# Reading an antibody interface with thioredoxin

A phenylalanine sits on a surface loop of thioredoxin from a Candidatus Bathyarchaeota archaeon, where both chains of an antibody Fv meet it. All structures and binding outcomes here come from computation, not experiment.

Target sequence: MAIRVELFYSPICPYCPEAIGILLEALEGADREFHLEEINVFSPEGLERAKRHDILSVPAMIIENNIK

Starting design: VH: EVKLQQSGAELARPGTSVKLSCKASGYTRGPNIIQWIKQRPGQGLEWIGAVDIDSSKARFSQKFKGKATLTADKSSSTAYMQLSSLSSEDSAVYFCARILPMDIDGDYGLRFYWGQGTSVTVSA VL: DIVMTQSQKFMSTSIGDRVSITCKASQNINGALAWYQQKPGQSPKLLIYSASTRYTGVPDRFIGSESGTDFTLTISNMQSEDLADYFCQQLYSSPVAFGAGTKLELK

This is the structural model for those sequences.
Amino acid sequence: MAIRVELFYSPICPYCPEAIGILLEALEGADREFHLEEINVFSPEGLERAKRHDILSVPAMIIENNIK
Amino acid sequence: EVKLQQSGAELARPGTSVKLSCKASGYTRGPNIIQWIKQRPGQGLEWIGAVDIDSSKARFSQKFKGKATLTADKSSSTAYMQLSSLSSEDSAVYFCARILPMDIDGDYGLRFYWGQGTSVTVSA
Amino acid sequence: DIVMTQSQKFMSTSIGDRVSITCKASQNINGALAWYQQKPGQSPKLLIYSASTRYTGVPDRFIGSESGTDFTLTISNMQSEDLADYFCQQLYSSPVAFGAGTKLELK
């Protein structure tokens, strides 16, 4: 069962390209399957999802899985 | 209140450099990213790039690579833009701007803050 | 790079009119679009973000809408204080980009 990962970003964020790259490398090394979704906070849907998670800065990551 | 205070007007000779500043105040929790935008007289707006004040990491439009250098000083909450090898094409008003997910009052929604602009005039 | 096209540089209008300013994106931008108003000697002021969400304090007469890659700012019941330059901006991908602007003038 794949774990859903949400990465919130913006097109003006200096860190966001590097953060995406680091995350992709980490997920390739994991022993579980991941589904990564990149969410632009300047889009209508992206802003609404950021609001639900109280995202105040980017990059930000939300992992939806069972608690260990 | 979130405010962006820009440095004063610059008059410069061709081939020299100028360094513009943008001080952020009224700062709350949220992204500390300052954008820079160019507007030549009677023309539209061009995005130059952005700098993260906390890390000094910057991102640029390819058009301005080599022309603009973006830096920051975390302790003073100030972003800087240096324009090098000035020519008449660099004569413009330069704005800094910031986007936050909420304002000081805590209402959630994108909030856009603009500095007052800094005029740069490059005289022959 | 994404190009934002505002095909009309000038628009003549009268007080009380309904006016529509258009902006076309060169590709899908998923509604990541802002509208700004700018008066001479001033910094731009945000009117609309996320294509259709009015910014705090912006009068109800300013309406943002979208259809595919076409974006429209409509001003119903135009007022004298609405005479200004209007710009769109895509916030979908770097480099973010503005339209060239549309200036509203009185007939």

That phenylalanine is F42, and the site also includes the stretches P11 to E18 and N40 to V58. Antibody residues are marked VH or VL and numbered sequentially along each chain; unmarked residues are the target's. Each design modifies the reference, the best design so far.

## 1. VH 33 and VL 96

VH I33 rests against C13 and P14, and VL V96 against P11 and I12. Is I to W at VH position 33, with V to F at VL position 96, a downgrade?

Yes, a predicted downgrade. Both rings keep those partners, but VH W47 loses I12 and VH P31 loses S57. The extra bulk may displace neighbours.

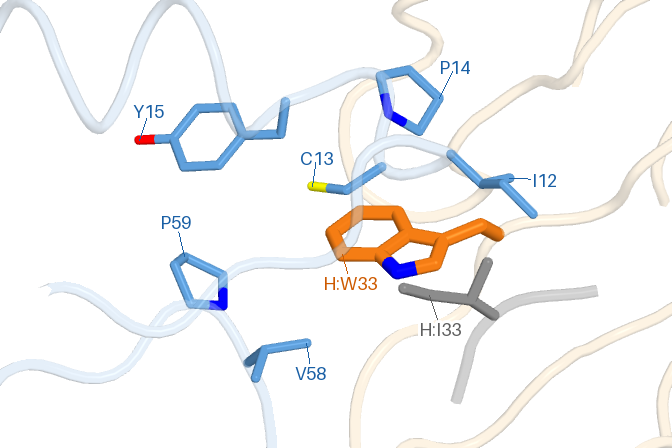
I to W at VH position 33 near C13 and P14, with the old side chain gray, the new one orange and target residues blue. Each close-up shows one of several predicted models, with close polar atoms joined by dashes; a bond that most other predictions lack is treated as absent in the text.

## 2. VH 51 and VL 30

VH V51 grazes P14, while VL N30 grazes S43 and P44. Is V to I at VH position 51, with N to D at VL position 30, predicted to improve binding?

Yes, and this becomes the reference. Both contacts stay marginal and VH M102 loses L56, so the contacts do not explain the gain.

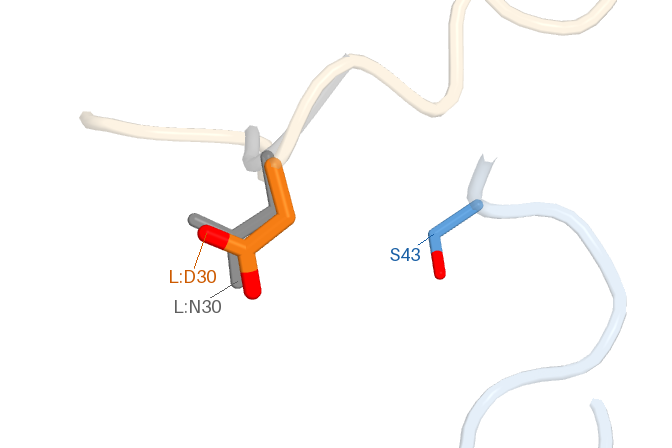
N to D at VL position 30, beside S43.

## 3. VL 32 and 92

VL A32 touches S43, and VL Y92 brushes P11 and N40. Suppose VL has A to T at position 32 and Y to E at position 92. Would it bind more poorly?

No, about as well in the model, so the reference stays. VL T32 adds F42 and the VL E92 backbone hydrogen-bonds to N40, but lost contacts with L47 may offset this.

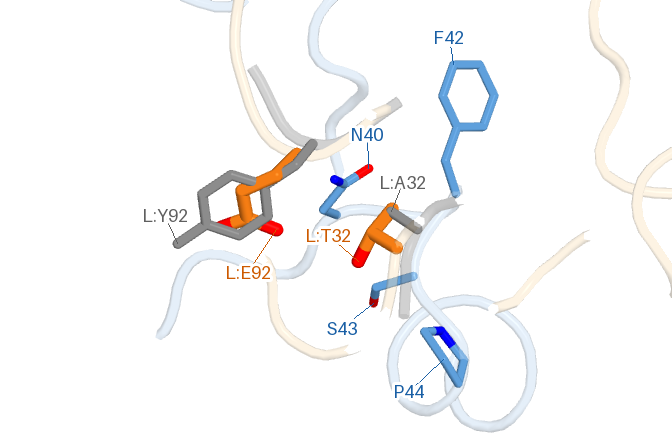
A to T at VL position 32 and Y to E at 92, with N40, F42 and S43.

## 4. VL 91 and 92

VL L91 lies against F42, its backbone hydrogen-bonded to N40; VL Y92 skims P11 and N40. Could L to D at VL position 91, with Y to M at position 92, weaken the interaction?

Yes, it is predicted to weaken greatly. VL D91 keeps both contacts and VL M92 remains peripheral. Placing a carboxylate against the nonpolar F42 ring is probably costly.

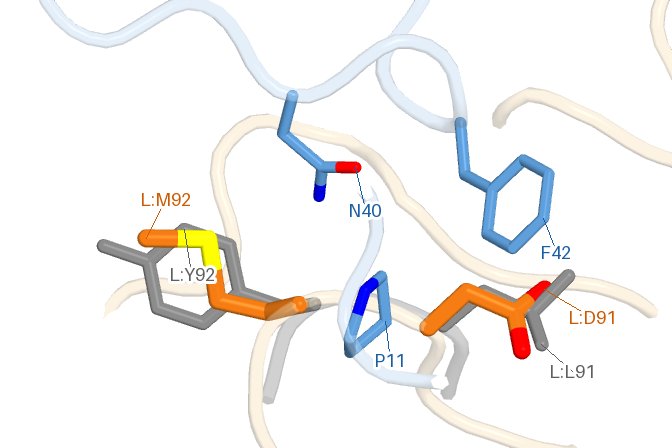
L to D at VL position 91 and Y to M at 92, with P11, N40 and F42.

## 5. VL 91 and 96

VL L91 meets N40 and F42, and VL V96 covers P11 and I12. Is binding impaired by L to D at VL position 91 with V to Y at position 96?

Yes, predicted binding is severely impaired. The complex cannot be modelled reliably, so a buried charge and a crowding ring are only possible explanations.

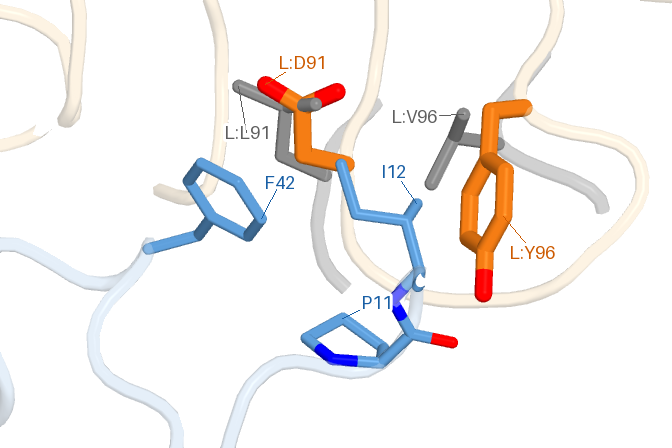
L to D at VL position 91 and V to Y at 96, with P11, I12 and F42.

## 6. VL 91 and 96 again

Take the same leucine on F42 and valine on P11 and I12. Should L to I at VL position 91, with V to T at position 96, count as a downgrade?

Yes, the prediction is worse. VL I91 keeps its contacts and adds P11 and I12, but VL T96 scarcely reaches I12. Altered branching or a hydroxyl beside this nonpolar patch may be responsible.

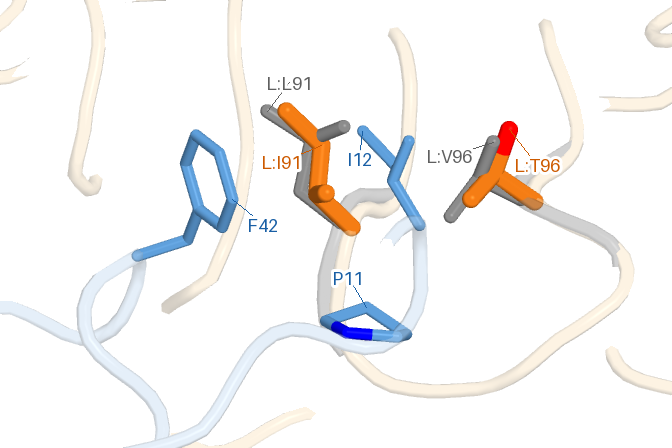
L to I at VL position 91 and V to T at 96, with P11, I12 and F42.

## 7. VH 29 and 108

VH R29 grazes L56. VH Y108 spans L47, A50, K51, D54 and I55, hydrogen-bonding to the I55 backbone. Is R to W at VH position 29, with Y to I at position 108, an improvement?

No, a predicted step backward. VH W29 settles against L56, but VH I108 holds only K51, through packing and a backbone hydrogen bond. Losing tyrosine's broad reach likely outweighs the additions.

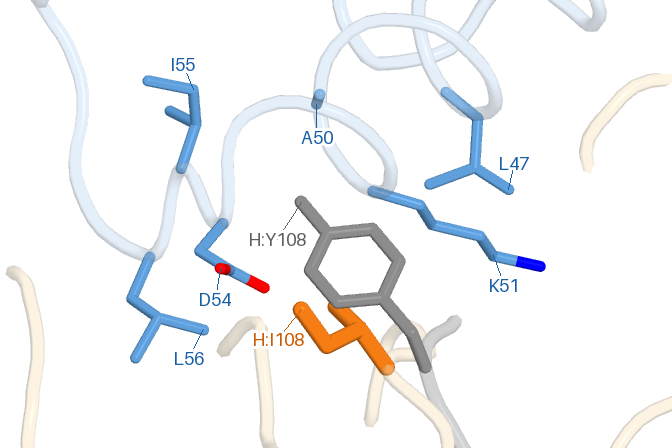
Y to I at VH position 108, with L47, K51 and I55.

## 8. VH 50 and VL 91

VH A50 lightly touches I12 and P14; VL L91 engages N40 and F42. With A to I at VH position 50 and L to V at VL position 91, would this be a poorer binder?

Yes, a far poorer one in the model. VH I50 presses on I12, C13 and P14, and VL V91 keeps its partners, but VH I99 loses F42. Crowding at one patch or looser packing at the other could explain it.

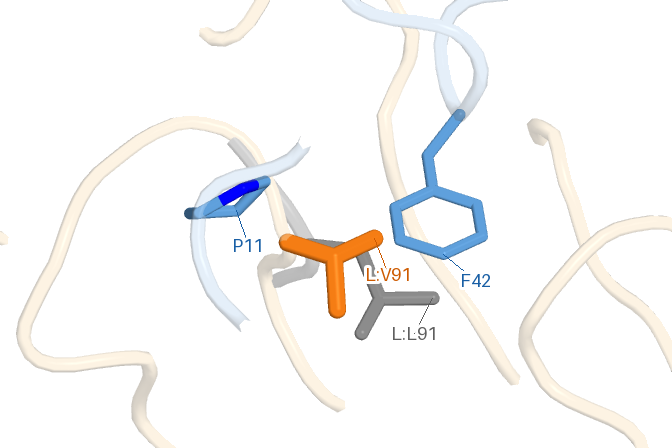
L to V at VL position 91, with P11 and F42.

## 9. VH 57 and 59

VH K57 touches P14 and Y15 and forms a salt bridge with E18. VH R59 hydrogen-bonds to the P11 and C13 backbone and touches P14 and P17. Could K to F at VH position 57, with R to Y at position 59, weaken binding?

Yes, computed binding falls sharply. Both rings contact P14 and VH F57 keeps Y15, but the salt bridge and both hydrogen bonds vanish. Tyrosine probably cannot mimic arginine's grip on backbone carbonyls.

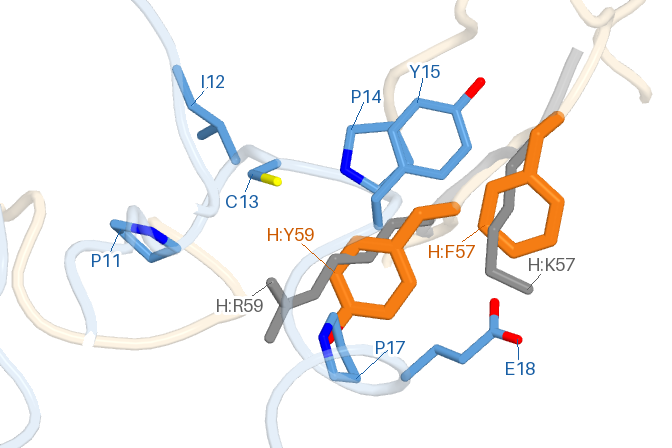
K to F at VH position 57 and R to Y at 59, with P11, C13, P14 and E18.

## 10. VH 59 and VL 49

VH R59 holds the P11 and C13 backbone, and framework residue VL Y49 leans on L47. Is binding impaired by R to E at VH position 59 with Y to F at VL position 49?

Yes, it is predicted to suffer. VL F49 retains L47, whereas VH E59 hardly reaches the target. Glutamate cannot donate arginine's hydrogen bonds, making it the likelier cause.

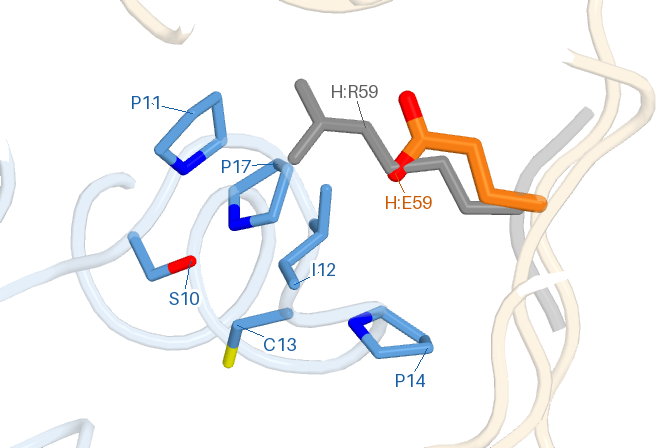
R to E at VH position 59, with P11, C13 and P14.

## 11. VH 31 and 101

VH P31 sits against S57, and VH P101 against L56. Is P to D at VH position 31, with P to L at position 101, a downgrade?

No, a predicted upgrade, and the new reference. VH D31 keeps S57 and hydrogen-bonds to the V58 backbone, while VH L101 reaches V41 and I55 as well as L56. The polar bond, the wider hydrophobic contact or both may contribute.

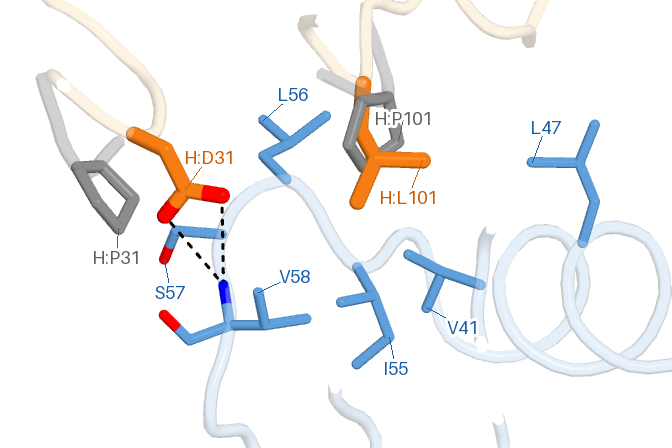
P to D at VH position 31 and P to L at 101, with V41 and I55 through V58.

## 12. VH 57 and VL 50

VH K57 meets P14, Y15 and E18, and VL S50 touches P44. Is K to V at VH position 57, with S to L at VL position 50, an improvement?

No, the prediction is roughly equal, and neither change is kept. VH V57 retains P14 and Y15 without the salt bridge, and VL L50 adds S43. The bridge may matter little, or the new packing may compensate.

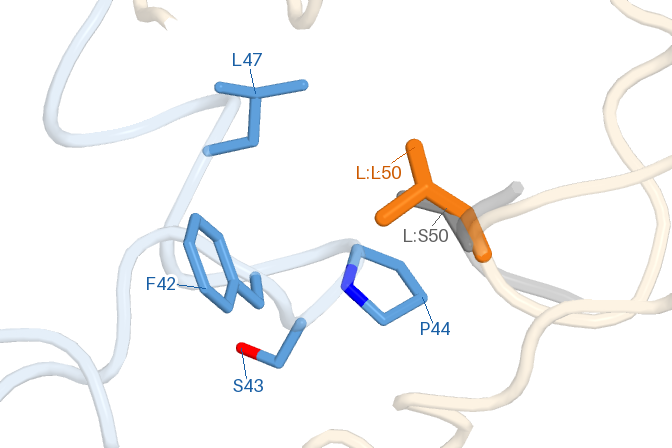
S to L at VL position 50, with S43, P44 and L47.

## 13. VL 30 and 93

VL D30 skims S43 and P44, and VL S93 skims P11. Suppose VL has D to N at position 30 and S to P at position 93. Would binding be poorer?

Yes, it is expected to be. Both residues stay peripheral and neighbours even gain hydrogen bonds, so contacts offer no explanation. Together with design 2, this hints that aspartate suits VL position 30, though neither design isolates it.

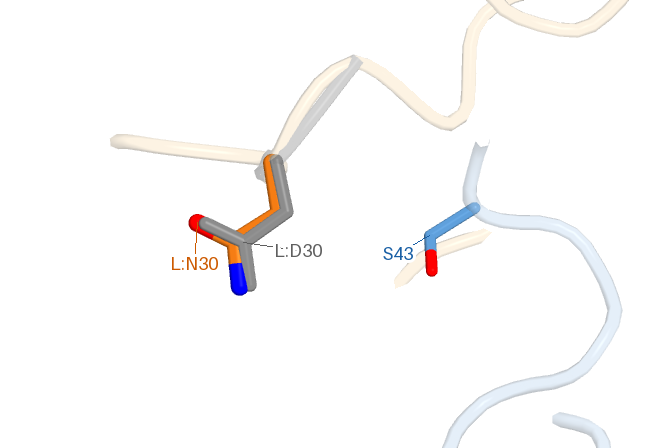
D to N at VL position 30, beside S43.

## 14. VH 57 and 101

VH K57 contacts P14, Y15 and E18; VH L101 covers V41, I55 and L56. Could K to L at VH position 57, with L to Y at position 101, weaken the interaction?

Unlikely; predicted binding stays similar, and the reference stands. VH Y101 adds F42, S57 and V58, hydrogen-bonding to the V58 backbone, while VH L57 keeps only Y15 and VH Y108 loses some packing. Gains and losses may cancel.

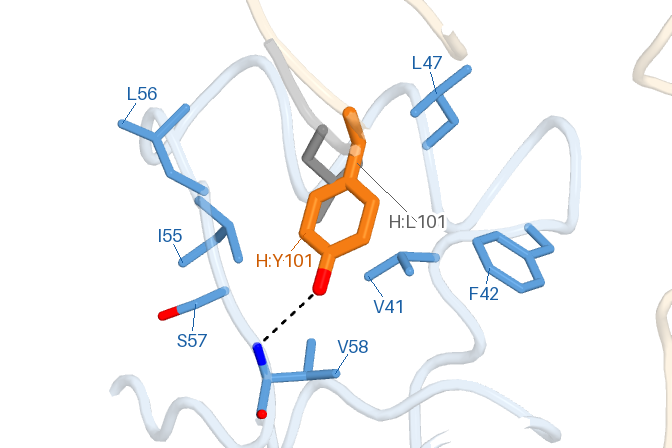
L to Y at VH position 101, with V41, F42 and I55 through V58.

## 15. VH 57 and 58

VH K57 lies along P14 and Y15 and pairs with E18, while VH A58 grazes P14. Is binding impaired by K to Y at VH position 57 with A to I at position 58?

No, modelled binding is preserved, and the reference is unchanged. VH Y57 keeps all three partners, its hydrogen bond to E18 perhaps standing in for the salt bridge. VH I58 remains marginal.

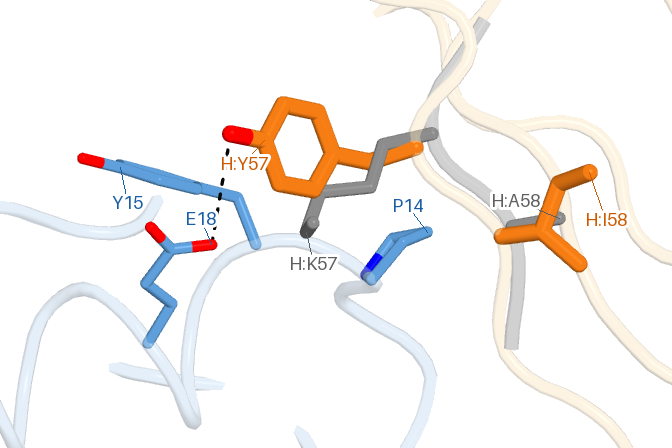
K to Y at VH position 57 and A to I at 58, with P14, Y15 and E18.

## What this target wants

Design 11 is the best overall and is predicted to bind far better than the start, with a confidently modelled interface. It carries VH D31, VH I51, VH L101 and VL D30.

Final design: VH: EVKLQQSGAELARPGTSVKLSCKASGYTRGDNIIQWIKQRPGQGLEWIGAIDIDSSKARFSQKFKGKATLTADKSSSTAYMQLSSLSSEDSAVYFCARILLMDIDGDYGLRFYWGQGTSVTVSA VL: DIVMTQSQKFMSTSIGDRVSITCKASQNIDGALAWYQQKPGQSPKLLIYSASTRYTGVPDRFIGSESGTDFTLTISNMQSEDLADYFCQQLYSSPVAFGAGTKLELK

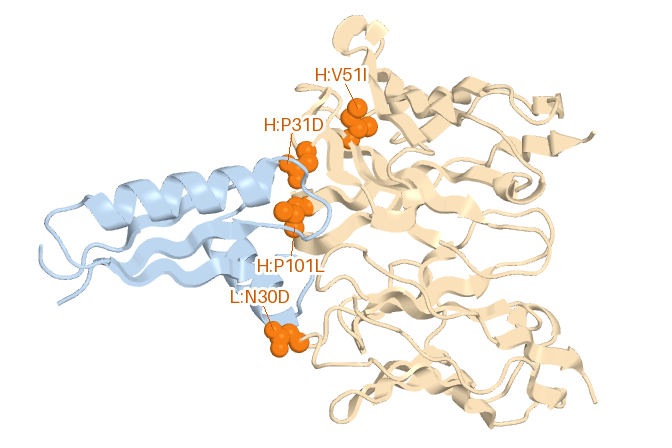
The final complex, with the target pale blue, the binder pale orange and side chains that differ from the start as orange spheres.

The predictions favor well-fitted nonpolar side chains at the centre: VL L91 on F42, supported by VH I99 and VH L110, with VL V96 and VH I33 along P11 to P14. They also favor side chains that hydrogen-bond to the target's backbone, namely VH R59, VH Y108 and VH D31, alongside leucine or tyrosine at VH position 101. VH position 57 appears tolerant, and VL D30 seems useful for unclear reasons.

Because the changes come in pairs, each preference is an inference. The predictions argue against charged or beta-branched residues at VL position 91, aromatic or polar ones at VL position 96, added bulk at VH positions 33 and 50, and giving up the hydrogen bonds of VH R59 or VH Y108.